# Side-chain swaps in an antibody Fv against a pentapeptide repeat protein

The target is a pentapeptide repeat-containing protein from Burkholderiales, possibly a single domain of it: MDAHLRGMSFRKQKLEQLDFSEADLSGCDFREAVFEGGSLRNAHLKLARFEGADLREVDLGGLRLANAAQFKGATISHRQAASLVEELGLRVV

The starting Fv, numbered sequentially along each chain, is: VH: EVHLVESGGGLVQPGRSLRLSCAASGFTFSYYMMHWVRQAPGKGLEWVSDILPMPGLIGYADSVKGRFTVSRDNAKNSLYLQMNSLRGEDTAIYYCAKLTTDDDRPQYQYMDVWGQGTTVTVSS VL: DIQMTQSPILLSASVGDRVTITCRASQSVESYLNWYQQRTNGSPRLLIYAASKLQSGVPSRFSGSGSGTDFTLTINSLQPDDEADYYCQQNLEPHSWTFGAGTRLEIK

Folding the sequences together gives this model.
């Protein structure tokens, strides 16, 4: 993605089938957003905010959730949780 | 040099339609969020609409929802505002504006480049 | 929607004076507040963003302060070219870029 989405607010929005793959989402506000499908695969999330977001339907591939505070209260599925842990190098059985 | 030029304003009767254009130059138009902002005679600035560089990400002020449609043509570096069912209260100068973000803290955003405006008068 | 209340509506002052313009939001906008200047027959020009950050090329006599709901624009040592309308504008919520009603600054 070559679009300049840095710092944009999506707070409390329903985000239907949006492809943010590889996008620079630095500083974006996704607090309480609901992702209805779509992708955040390999997105750059520096300073992005996801507190309270519903991420259960969005592709989180290639992401490392290094700063847990960004995601306080966010919702993910068990399948997504396993995938995120595998990105950190752990094996999930 | 970043430059925005609005056109398409004029005198129209209530209930009619008008289409505004904004021609952009000096930047990669397809990368940036764009705005329409209007100013009624002797009044302040009123945000009307935005359109993000991603498909389907469009917003409208409540006063124009259902009547106005914003669109963009990235190949022509152009922003449009289709105004239907025009009313007297839509009489204003209409500006287009480009969004810019702070380099270090991109959550801080503002409209840094504005066009000269195009005047729409809705009168019987 | 977040409403922005600006005061005063009209301000008259002399060259060299220090003036303040206030802006109050109906709910917290954190620091997502910008100030714009509009001279007669001109387009708006950004002065301050993020409540207090001075835009490049804007004279240092302009400053902004506040956070949450209460914000001020201060102009120290007024110059003749500062005669204009001034607007605050919030952008906390998506698709909600609300401006204040404006303050007209007249220079005697």
């Amino acid at each position: 993605m070559d679009a300049h989405l840095r710092g944009m607010s999506f707070r409390k929005q329903k985000l239907e089938q949006l492809d943010f793959s590889e996008a620079d989402l630095s500083g974006c506000d996704f607090r309480e957003a609901v992702f209805e499908g779509g992708s955040l695969r390999n997105a750059h999330l520096k300073l992005a905010r996801f507190e309270g977001a519903d991420l259960r339907e969005v592709d989180l591939g290639g992401l490392r959730l290094a700063n847990a505070a960004q995601f306080k209260g966010a919702t993910i599925s068990h399948r997504q949780a396993a995938s995120l842990v595998e990105e950190l190098g752990l094996r999930v059985v | 040099e970043v430059h925005l030029v609005e056109s398409g304003g004029g005198l129209v009767q209530p209930g009619r339609s008008l289409r505004l254009s904004c021609a952009a130059s000096g930047f990669t138009f397809s990368y940036y969020m764009m705005h329409w902002v209007r100013q009624a005679p002797g009044k302040g600035l009123e945000w009307v609409s935005d359109i993000l560089p991603m498909p389907g990400l469009i917003g409208y002020a409540d006063s124009v929802k259902g009547r106005f449609t914003v669109s963009r043509d990235n190949a022509k570096n152009s922003l449009y505002l289709q105004m239907n069912s025009l009313r007297g209260e839509d009489t204003a100068i209409y500006y287009c504006a480009k969004l810019t973000t702070d380099d270090d803290r991109p959550q801080y955003q503002y409209m840094d480049v504005w066009g000269q405006g195009t005047t729409v008068t809705v009168s019987s | 929607d977040i409403q922005m209340t600006q005061s005063p509506i009209l301000l008259s002052a002399s060259v060299g004076d220090r003036v303040t313009i206030t802006c109050r939001a109906s709910q917290s906008v954190e620091s997502y507040l910008n100030w714009y200047q509009q001279r007669t027959n001109g387009s708006p020009r950004l002065l301050i963003y993020a409540a207090s950050k001075l835009q490049s090329g804007v004279p240092s006599r302009f400053s902004g302060s506040g956070s949450g709901t209460d914000f001020t624009l201060t102009i120290n040592s007024l110059q003749p070219d500062d005669e204009a309308d001034y607007y605050c504008q919030q952008n906390l919520e998506p698709h909600s870029w609300t401006f204040g009603a404006g303050t007209r600054l007249e220079i005697k």

All structures and effects of sequence changes described here are computational predictions, not measurements.

## Heavy P53L/P55A and light E30N

Heavy Pro53 rests against target Ala3 and Leu5, heavy Pro55 grazes target Leu18, and light Glu30 forms salt bridges with target Arg31 and Arg49. Together, the swaps are expected to lower affinity sharply. The variant cannot be placed reliably on the target. Removing both prolines may loosen CDR-H2, though the lost charge could also matter.

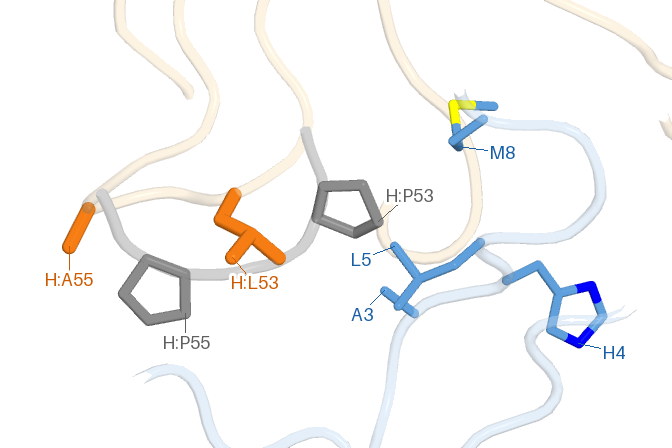
Heavy P53L/P55A near target Ala3, His4, Leu5 and Met8, with old side chains gray, new ones orange and target residues blue. Each close-up shows one of several predicted models, with close polar atoms joined by dashes; the text goes by what most predictions agree on, which may be fewer bonds.

## Heavy Y32G/P55A/P106I

Heavy Tyr32 lies against target His4, Pro55 brushes target Leu18, and Pro106 meets target Arg6 and Ser26. As far as predicted binding goes, the combination is highly detrimental. No dependable complex emerges. Glycine leaves no side chain to cover the histidine, one plausible cost among three simultaneous changes.

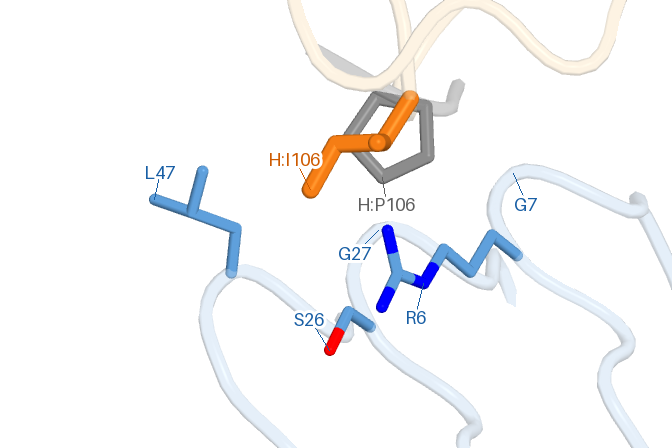
Heavy P106I near target Arg6, Gly7, Ser26, Gly27 and Leu47.

## Heavy Y31D and light E93A

Heavy Tyr31 contacts target Asp2 and His4, sharing a backbone hydrogen bond with the latter, while light Glu93 pairs with target Arg11. Once the swaps are introduced, the modelled interaction weakens greatly, and the binding geometry becomes uncertain. The new aspartate may repel target Asp2, and alanine cannot form the salt bridge.

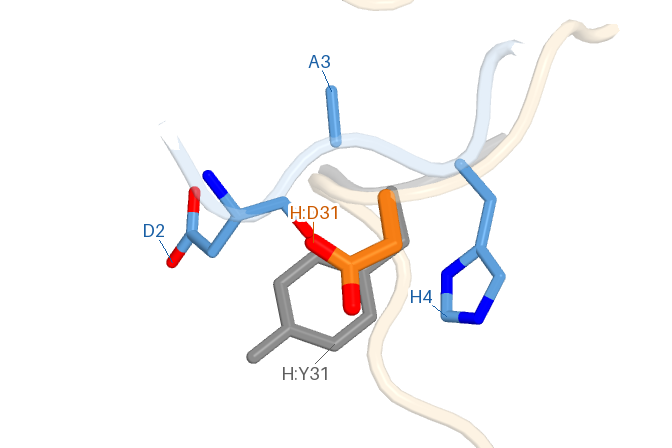
Heavy Y31D near target Asp2, Ala3 and His4.

## Light L92P/H95N

In CDR-L3, the backbone of Leu92 hydrogen-bonds to target Ser9, and His95 skims target Gln13. It seems from the prediction that this pair is very unfavorable to binding. Its new contacts cannot be established. Proline restricts the backbone and lacks an amide hydrogen, so it may distort the loop.

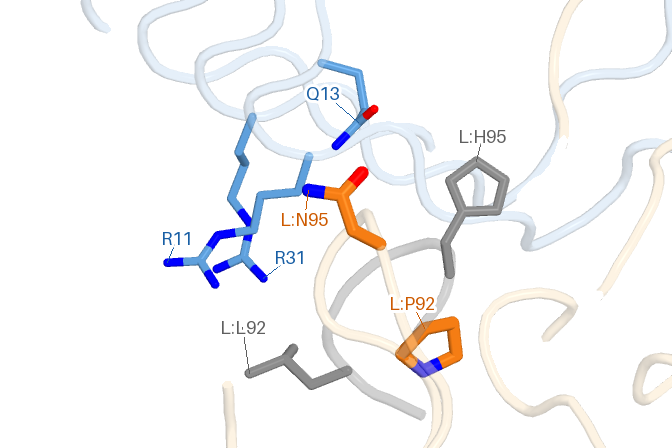
Light L92P/H95N, laid onto the earlier design's pose, near target Arg11, Gln13 and Arg31.

## Heavy Y31D/D103K and light P94Y

Heavy Tyr31 covers target Asp2 and His4, the backbone of heavy Asp103 bonds to target Arg6, and light Pro94 nestles against target Ser9, Phe10, Arg11 and Gln13. Relative to the working design, the variant is predicted to be a far poorer binder, with no settled orientation. An acid again sits at heavy position 31, but the other swaps may contribute.

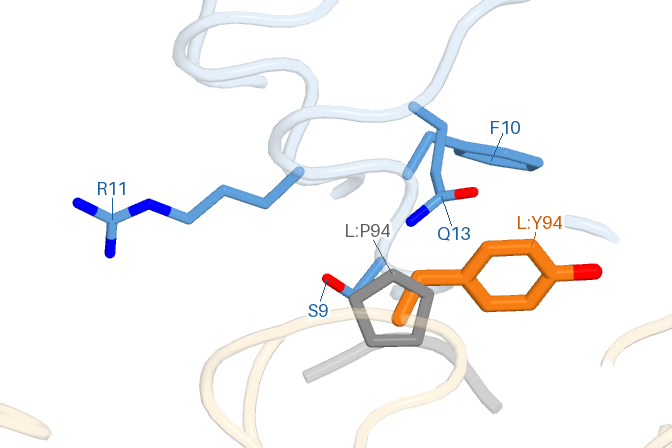
Light P94Y near target Ser9, Phe10, Arg11 and Gln13.

## Heavy T101Y/Q109Y and light K53N

Heavy Thr101 just reaches target Arg6. Heavy Gln109 hydrogen-bonds to the backbone of target Arg6 and Gly7 and lies against Gly7 and Met8, whereas light Lys53 has no lasting contact. Assessed computationally, the variant underperforms the working design. Its placement is unresolved, but two aromatic rings may crowd CDR-H3 where it approaches the target backbone.

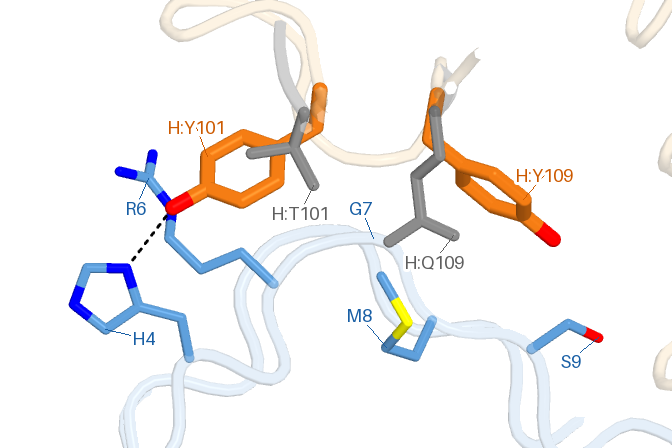
Heavy T101Y/Q109Y near target His4, Arg6, Gly7, Met8 and Ser9.

## Heavy R105Q and light E30Q

Heavy Arg105 grazes target Leu47, and light Glu30 pairs with target Arg31 and Arg49. These swaps are expected to reduce affinity substantially, and they yield no trustworthy pose. Glutamine keeps the shape of glutamate without its charge, which may matter in this arrangement, although the heavy swap cannot be discounted.

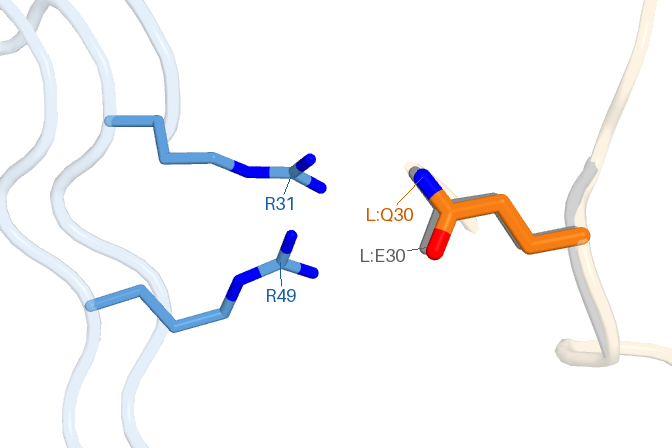
Light E30Q, laid onto the earlier design's pose, near target Arg31 and Arg49.

## Heavy P106W and light L92E

Heavy Pro106 sits against target Arg6 and Ser26, and light Leu92 bonds through its backbone to target Ser9. For predicted binding, the pair is detrimental. The complex is too uncertain to show whether the bulky tryptophan or the added charge is responsible.

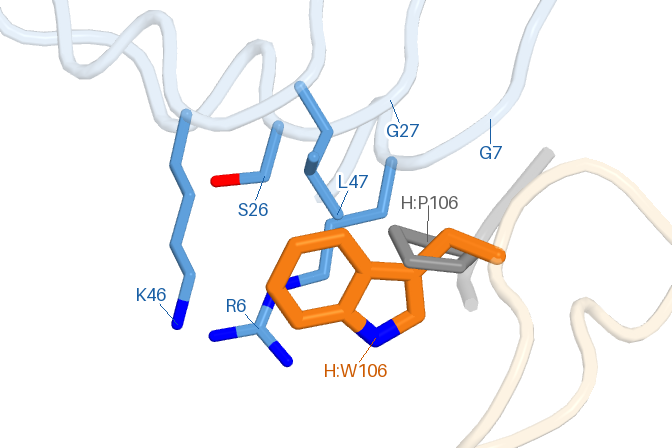
Heavy P106W near target Arg6, Gly7, Ser26, Gly27, Lys46 and Leu47.

## Heavy Y31I/P55G and light E30F

These swaps replace heavy Tyr31 at target Asp2 and His4, heavy Pro55 beside target Leu18, and light Glu30 at target Arg31 and Arg49. With them in place, the computed interaction weakens markedly, leaving no clear binding mode. Glycine may slacken CDR-H2, while both hydrophobic newcomers could face charged partners.

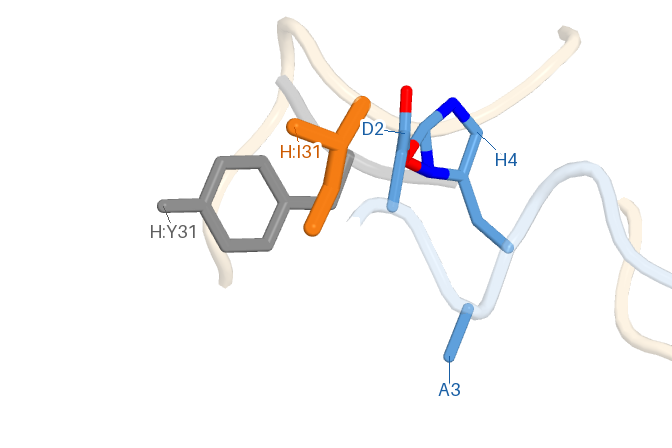
Heavy Y31I near target Asp2, Ala3 and His4.

## Light L92F/P94H

Light Leu92 makes its backbone bond to target Ser9, and Pro94 lies along the target stretch from Ser9 to Gln13. In the working design, the two swaps appear strongly unfavorable to predicted binding. No reliable contacts can be read, though two new rings may be hard to accommodate together in CDR-L3.

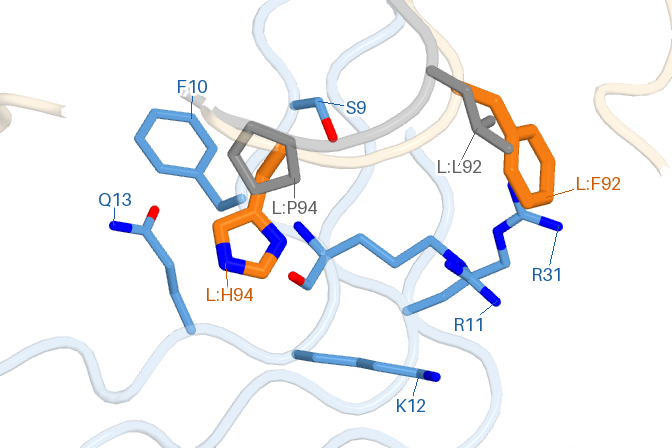
Light L92F/P94H near target Ser9, Phe10, Arg11, Lys12, Gln13 and Arg31.

## Heavy Q107E/Q109N

Heavy Gln107 brushes target Gly7 and Gly27, and Gln109 bonds to the backbone of target Arg6 and Gly7. Compared with the working design, the variant is modelled as a much poorer binder, and its docking is ambiguous. One swap adds a charge and the other shortens an amide side chain, but their effects cannot be separated.

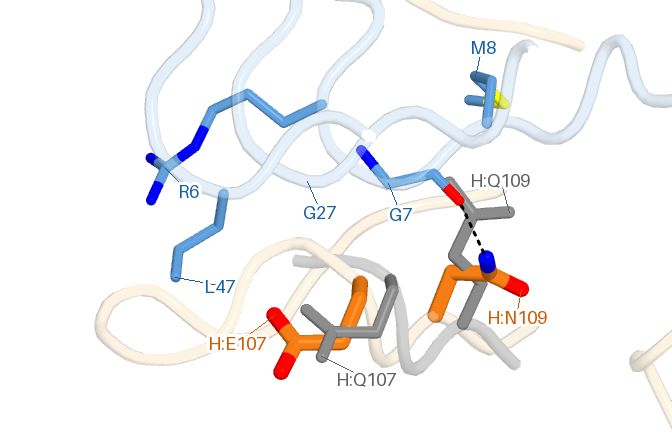
Heavy Q107E/Q109N near target Arg6, Gly7, Met8, Gly27 and Leu47.

## Heavy Y32F/D104L and light Y32L

Heavy Tyr32 leans on target His4, while heavy Asp104 and light Tyr32 only graze target Leu47 and Arg49, respectively. In the prediction, the variant falls far short of the working design and finds no convincing pose. All three swaps remove polar groups, yet the modest original contacts do not explain so large a loss.

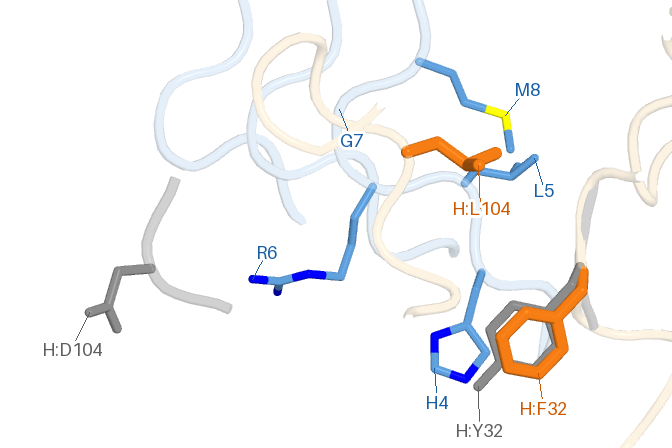
Heavy Y32F/D104L, laid onto the earlier design's pose, near target His4, Leu5, Arg6, Gly7 and Met8.

## Heavy P106T and light P94R

Heavy Pro106 contacts target Arg6 and Ser26, and light Pro94 contacts target Ser9, Phe10, Arg11 and Gln13. The swaps are expected to leave affinity essentially intact, and they are not carried forward.

The pose shifts. Heavy Thr106 only skims target Arg6, while light Arg94 lies against target Phe10 and Gln13. Light Glu30 gains a salt bridge to target Arg11 but approaches the like charge of target Asp29, and heavy Asp103 loses its bond to target Arg6. Gains and losses may cancel, and neither proline appears indispensable.

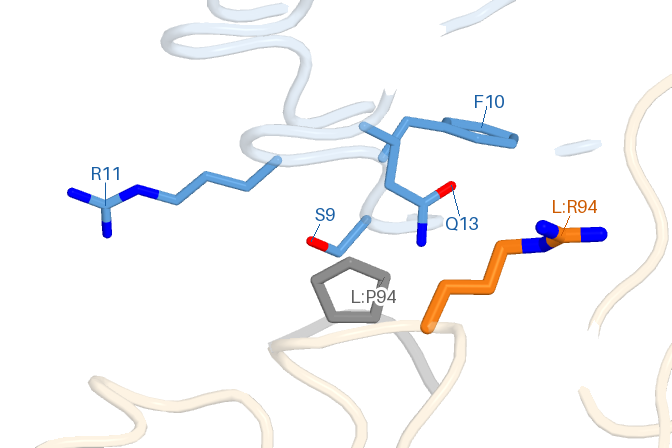
Light P94R near target Ser9, Phe10, Arg11 and Gln13.

## Heavy L57R/Q109D

Heavy Leu57 covers target Phe10 and Leu18, and Gln109 bonds to the target backbone at Arg6 and Gly7. As far as computed binding goes, the pair is severely detrimental, and no arrangement is credible. Arginine probably suits the hydrophobic patch poorly, and aspartate cannot donate the hydrogen bonds that glutamine can.

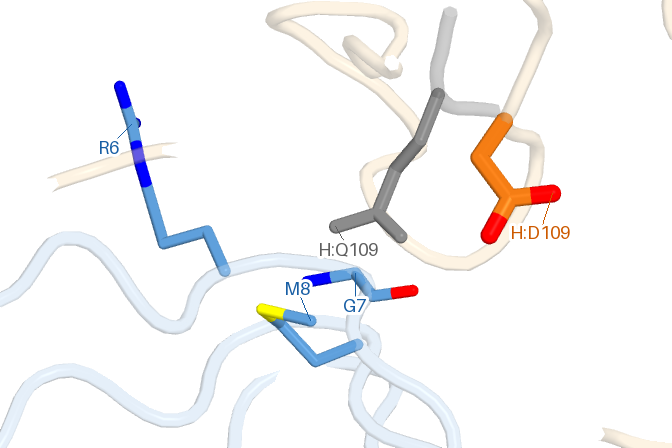
Heavy Q109D near target Arg6, Gly7 and Met8.

## Heavy Y31K/P106E

Heavy Tyr31 lies against target Asp2 and His4, and Pro106 against target Arg6 and Ser26. Once these swaps are introduced, the predicted interaction strengthens, and the variant becomes the working design.

Heavy Lys31 keeps the backbone bond to target His4, while Glu106 has no persistent partner. In a shifted pose, heavy Leu52 trades target Met8 for Leu5, light Tyr32 gains a hydrogen bond to target Asp29, and heavy Asp103 releases target Arg6. Lysine may suit the vicinity of target Asp2 better than the aspartate or isoleucine tried earlier, although no salt bridge appears and neither swap is tested alone.

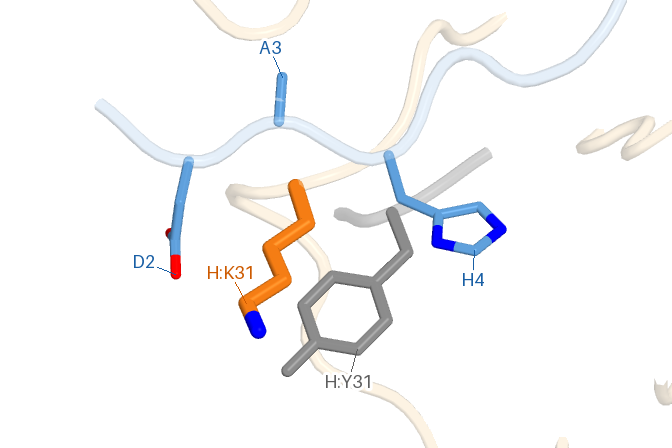
Heavy Y31K near target Asp2, Ala3 and His4.

## Heavy D103K/Q109N

In the new working design, neither heavy Asp103 nor Gln109 holds a steady contact with the target. It seems that these swaps are unfavorable to modelled binding, so they are set aside.

Heavy Lys103 grazes target Arg6, and Asn109 bonds to the backbone of target Arg6 and Gly7 and touches Met8. However, light Leu92 and Glu93 lose target Arg11, and light Tyr32 loses its packing against target Asp29. These light-chain losses may outweigh the heavy-chain gains.

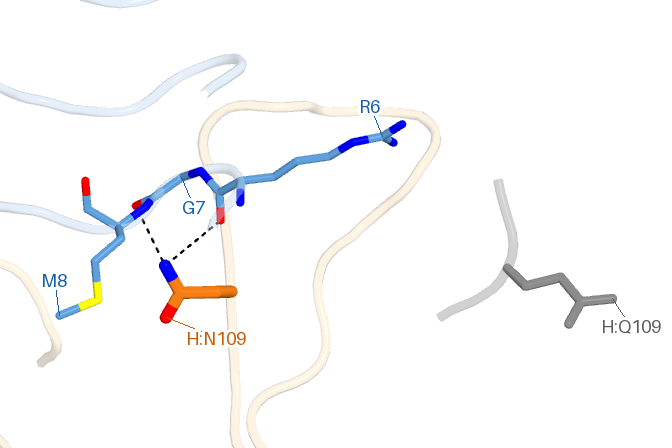
Heavy Q109N, with the old binder laid onto the new pose, near target Arg6, Gly7 and Met8.

## Heavy D103K/E106P/Q107G

Heavy Asp103, Glu106 and Gln107 all lack stable target contacts, and the swap at 106 restores the original proline. Relative to the working design, the variant is predicted to be a better binder, and it is carried forward.

All three new residues merely brush target Gly7, with Lys103 also near target Arg6 and Pro106 near target Gly27. The firmer gains lie elsewhere: heavy Leu99 meets target Met8, and heavy Thr101 hydrogen-bonds to both the backbone and side chain of target His4. Light Glu30 loses its salt bridges to target Arg31 and Arg49, and light Tyr32 its bond to target Asp29. Proline beside glycine may reshape CDR-H3 for a closer fit. D103K also occurs in two poorer variants, so any benefit from it depends on context.

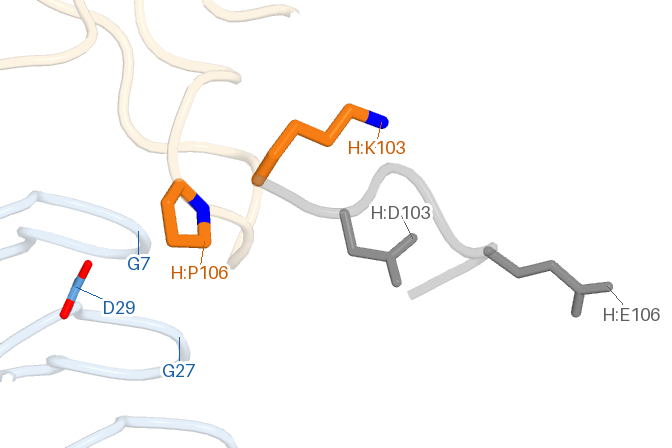
Heavy D103K/E106P near target Gly7, Gly27 and Asp29.

## Heavy Y32Q/G56L/D104T

Heavy Tyr32 rests on target His4, Gly56 skims target Leu18, and Asp104 now lies against target Arg6 and Ser26. Assessed by prediction, the variant greatly underperforms the working design.

Heavy Gln32 keeps contact with target His4 and adds a hydrogen bond, Leu56 still only skims target Leu18, and Thr104 has no steady partner. Heavy Thr101 loses its bond to the target backbone, while heavy Pro53 and Met54 lose target Leu5 and Phe20, respectively. The new bond apparently cannot offset this wider loosening.

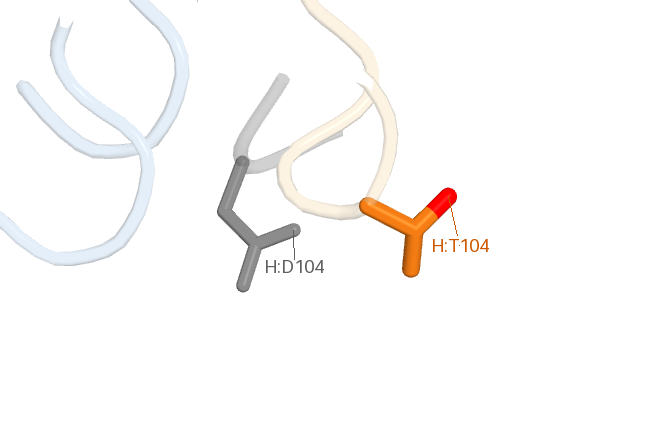
Heavy D104T, with the old binder laid onto the new pose and no target residue close enough to be drawn.

## What the predictions favor

The best design carries heavy Y31K/D103K/Q107G and an unchanged light chain: VH: EVHLVESGGGLVQPGRSLRLSCAASGFTFSKYMMHWVRQAPGKGLEWVSDILPMPGLIGYADSVKGRFTVSRDNAKNSLYLQMNSLRGEDTAIYYCAKLTTDKDRPGYQYMDVWGQGTTVTVSS VL: DIQMTQSPILLSASVGDRVTITCRASQSVESYLNWYQQRTNGSPRLLIYAASKLQSGVPSRFSGSGSGTDFTLTINSLQPDDEADYYCQQNLEPHSWTFGAGTRLEIK

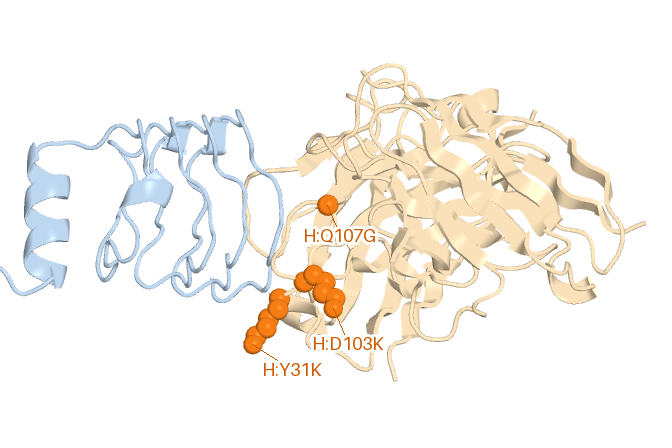
The whole final complex, with the target pale blue, the binder pale orange and side chains that differ from the start as orange spheres.

This design is predicted to bind far better than the start, with moderate confidence in its interface. Because swaps always come in groups, preferences at single positions remain inferences.

The heavy chain carries most of the interface. Target His4 is held by the backbone of heavy Lys31, the ring of Tyr32 and hydrogen bonds from the small, polar Thr101. The predictions favor hydrophobic side chains around it: heavy Pro53 at target Ala3 and Leu5, heavy Leu52 and Leu57 at target Phe10, Leu57 also at target Leu18, and heavy Met54 at target Phe20. Heavy Met33, heavy Leu99 and light Trp97 surround target Met8.

Along target Arg6 and Gly7, the predictions favor heavy Asp104 beside the arginine, Gln109 bonding to its backbone, and a compact Pro106 and Gly107. Light Pro94 adds a contact with target Gln13, whereas the salt bridges of light Glu30 are absent from the best pose.

The modelled losses argue against an acid at heavy position 31, a charge at heavy 57, bulky rings in CDR-H3, and replacement of heavy Tyr32, Pro55, Asp104 or Gln109, or of light Glu30 or Leu92.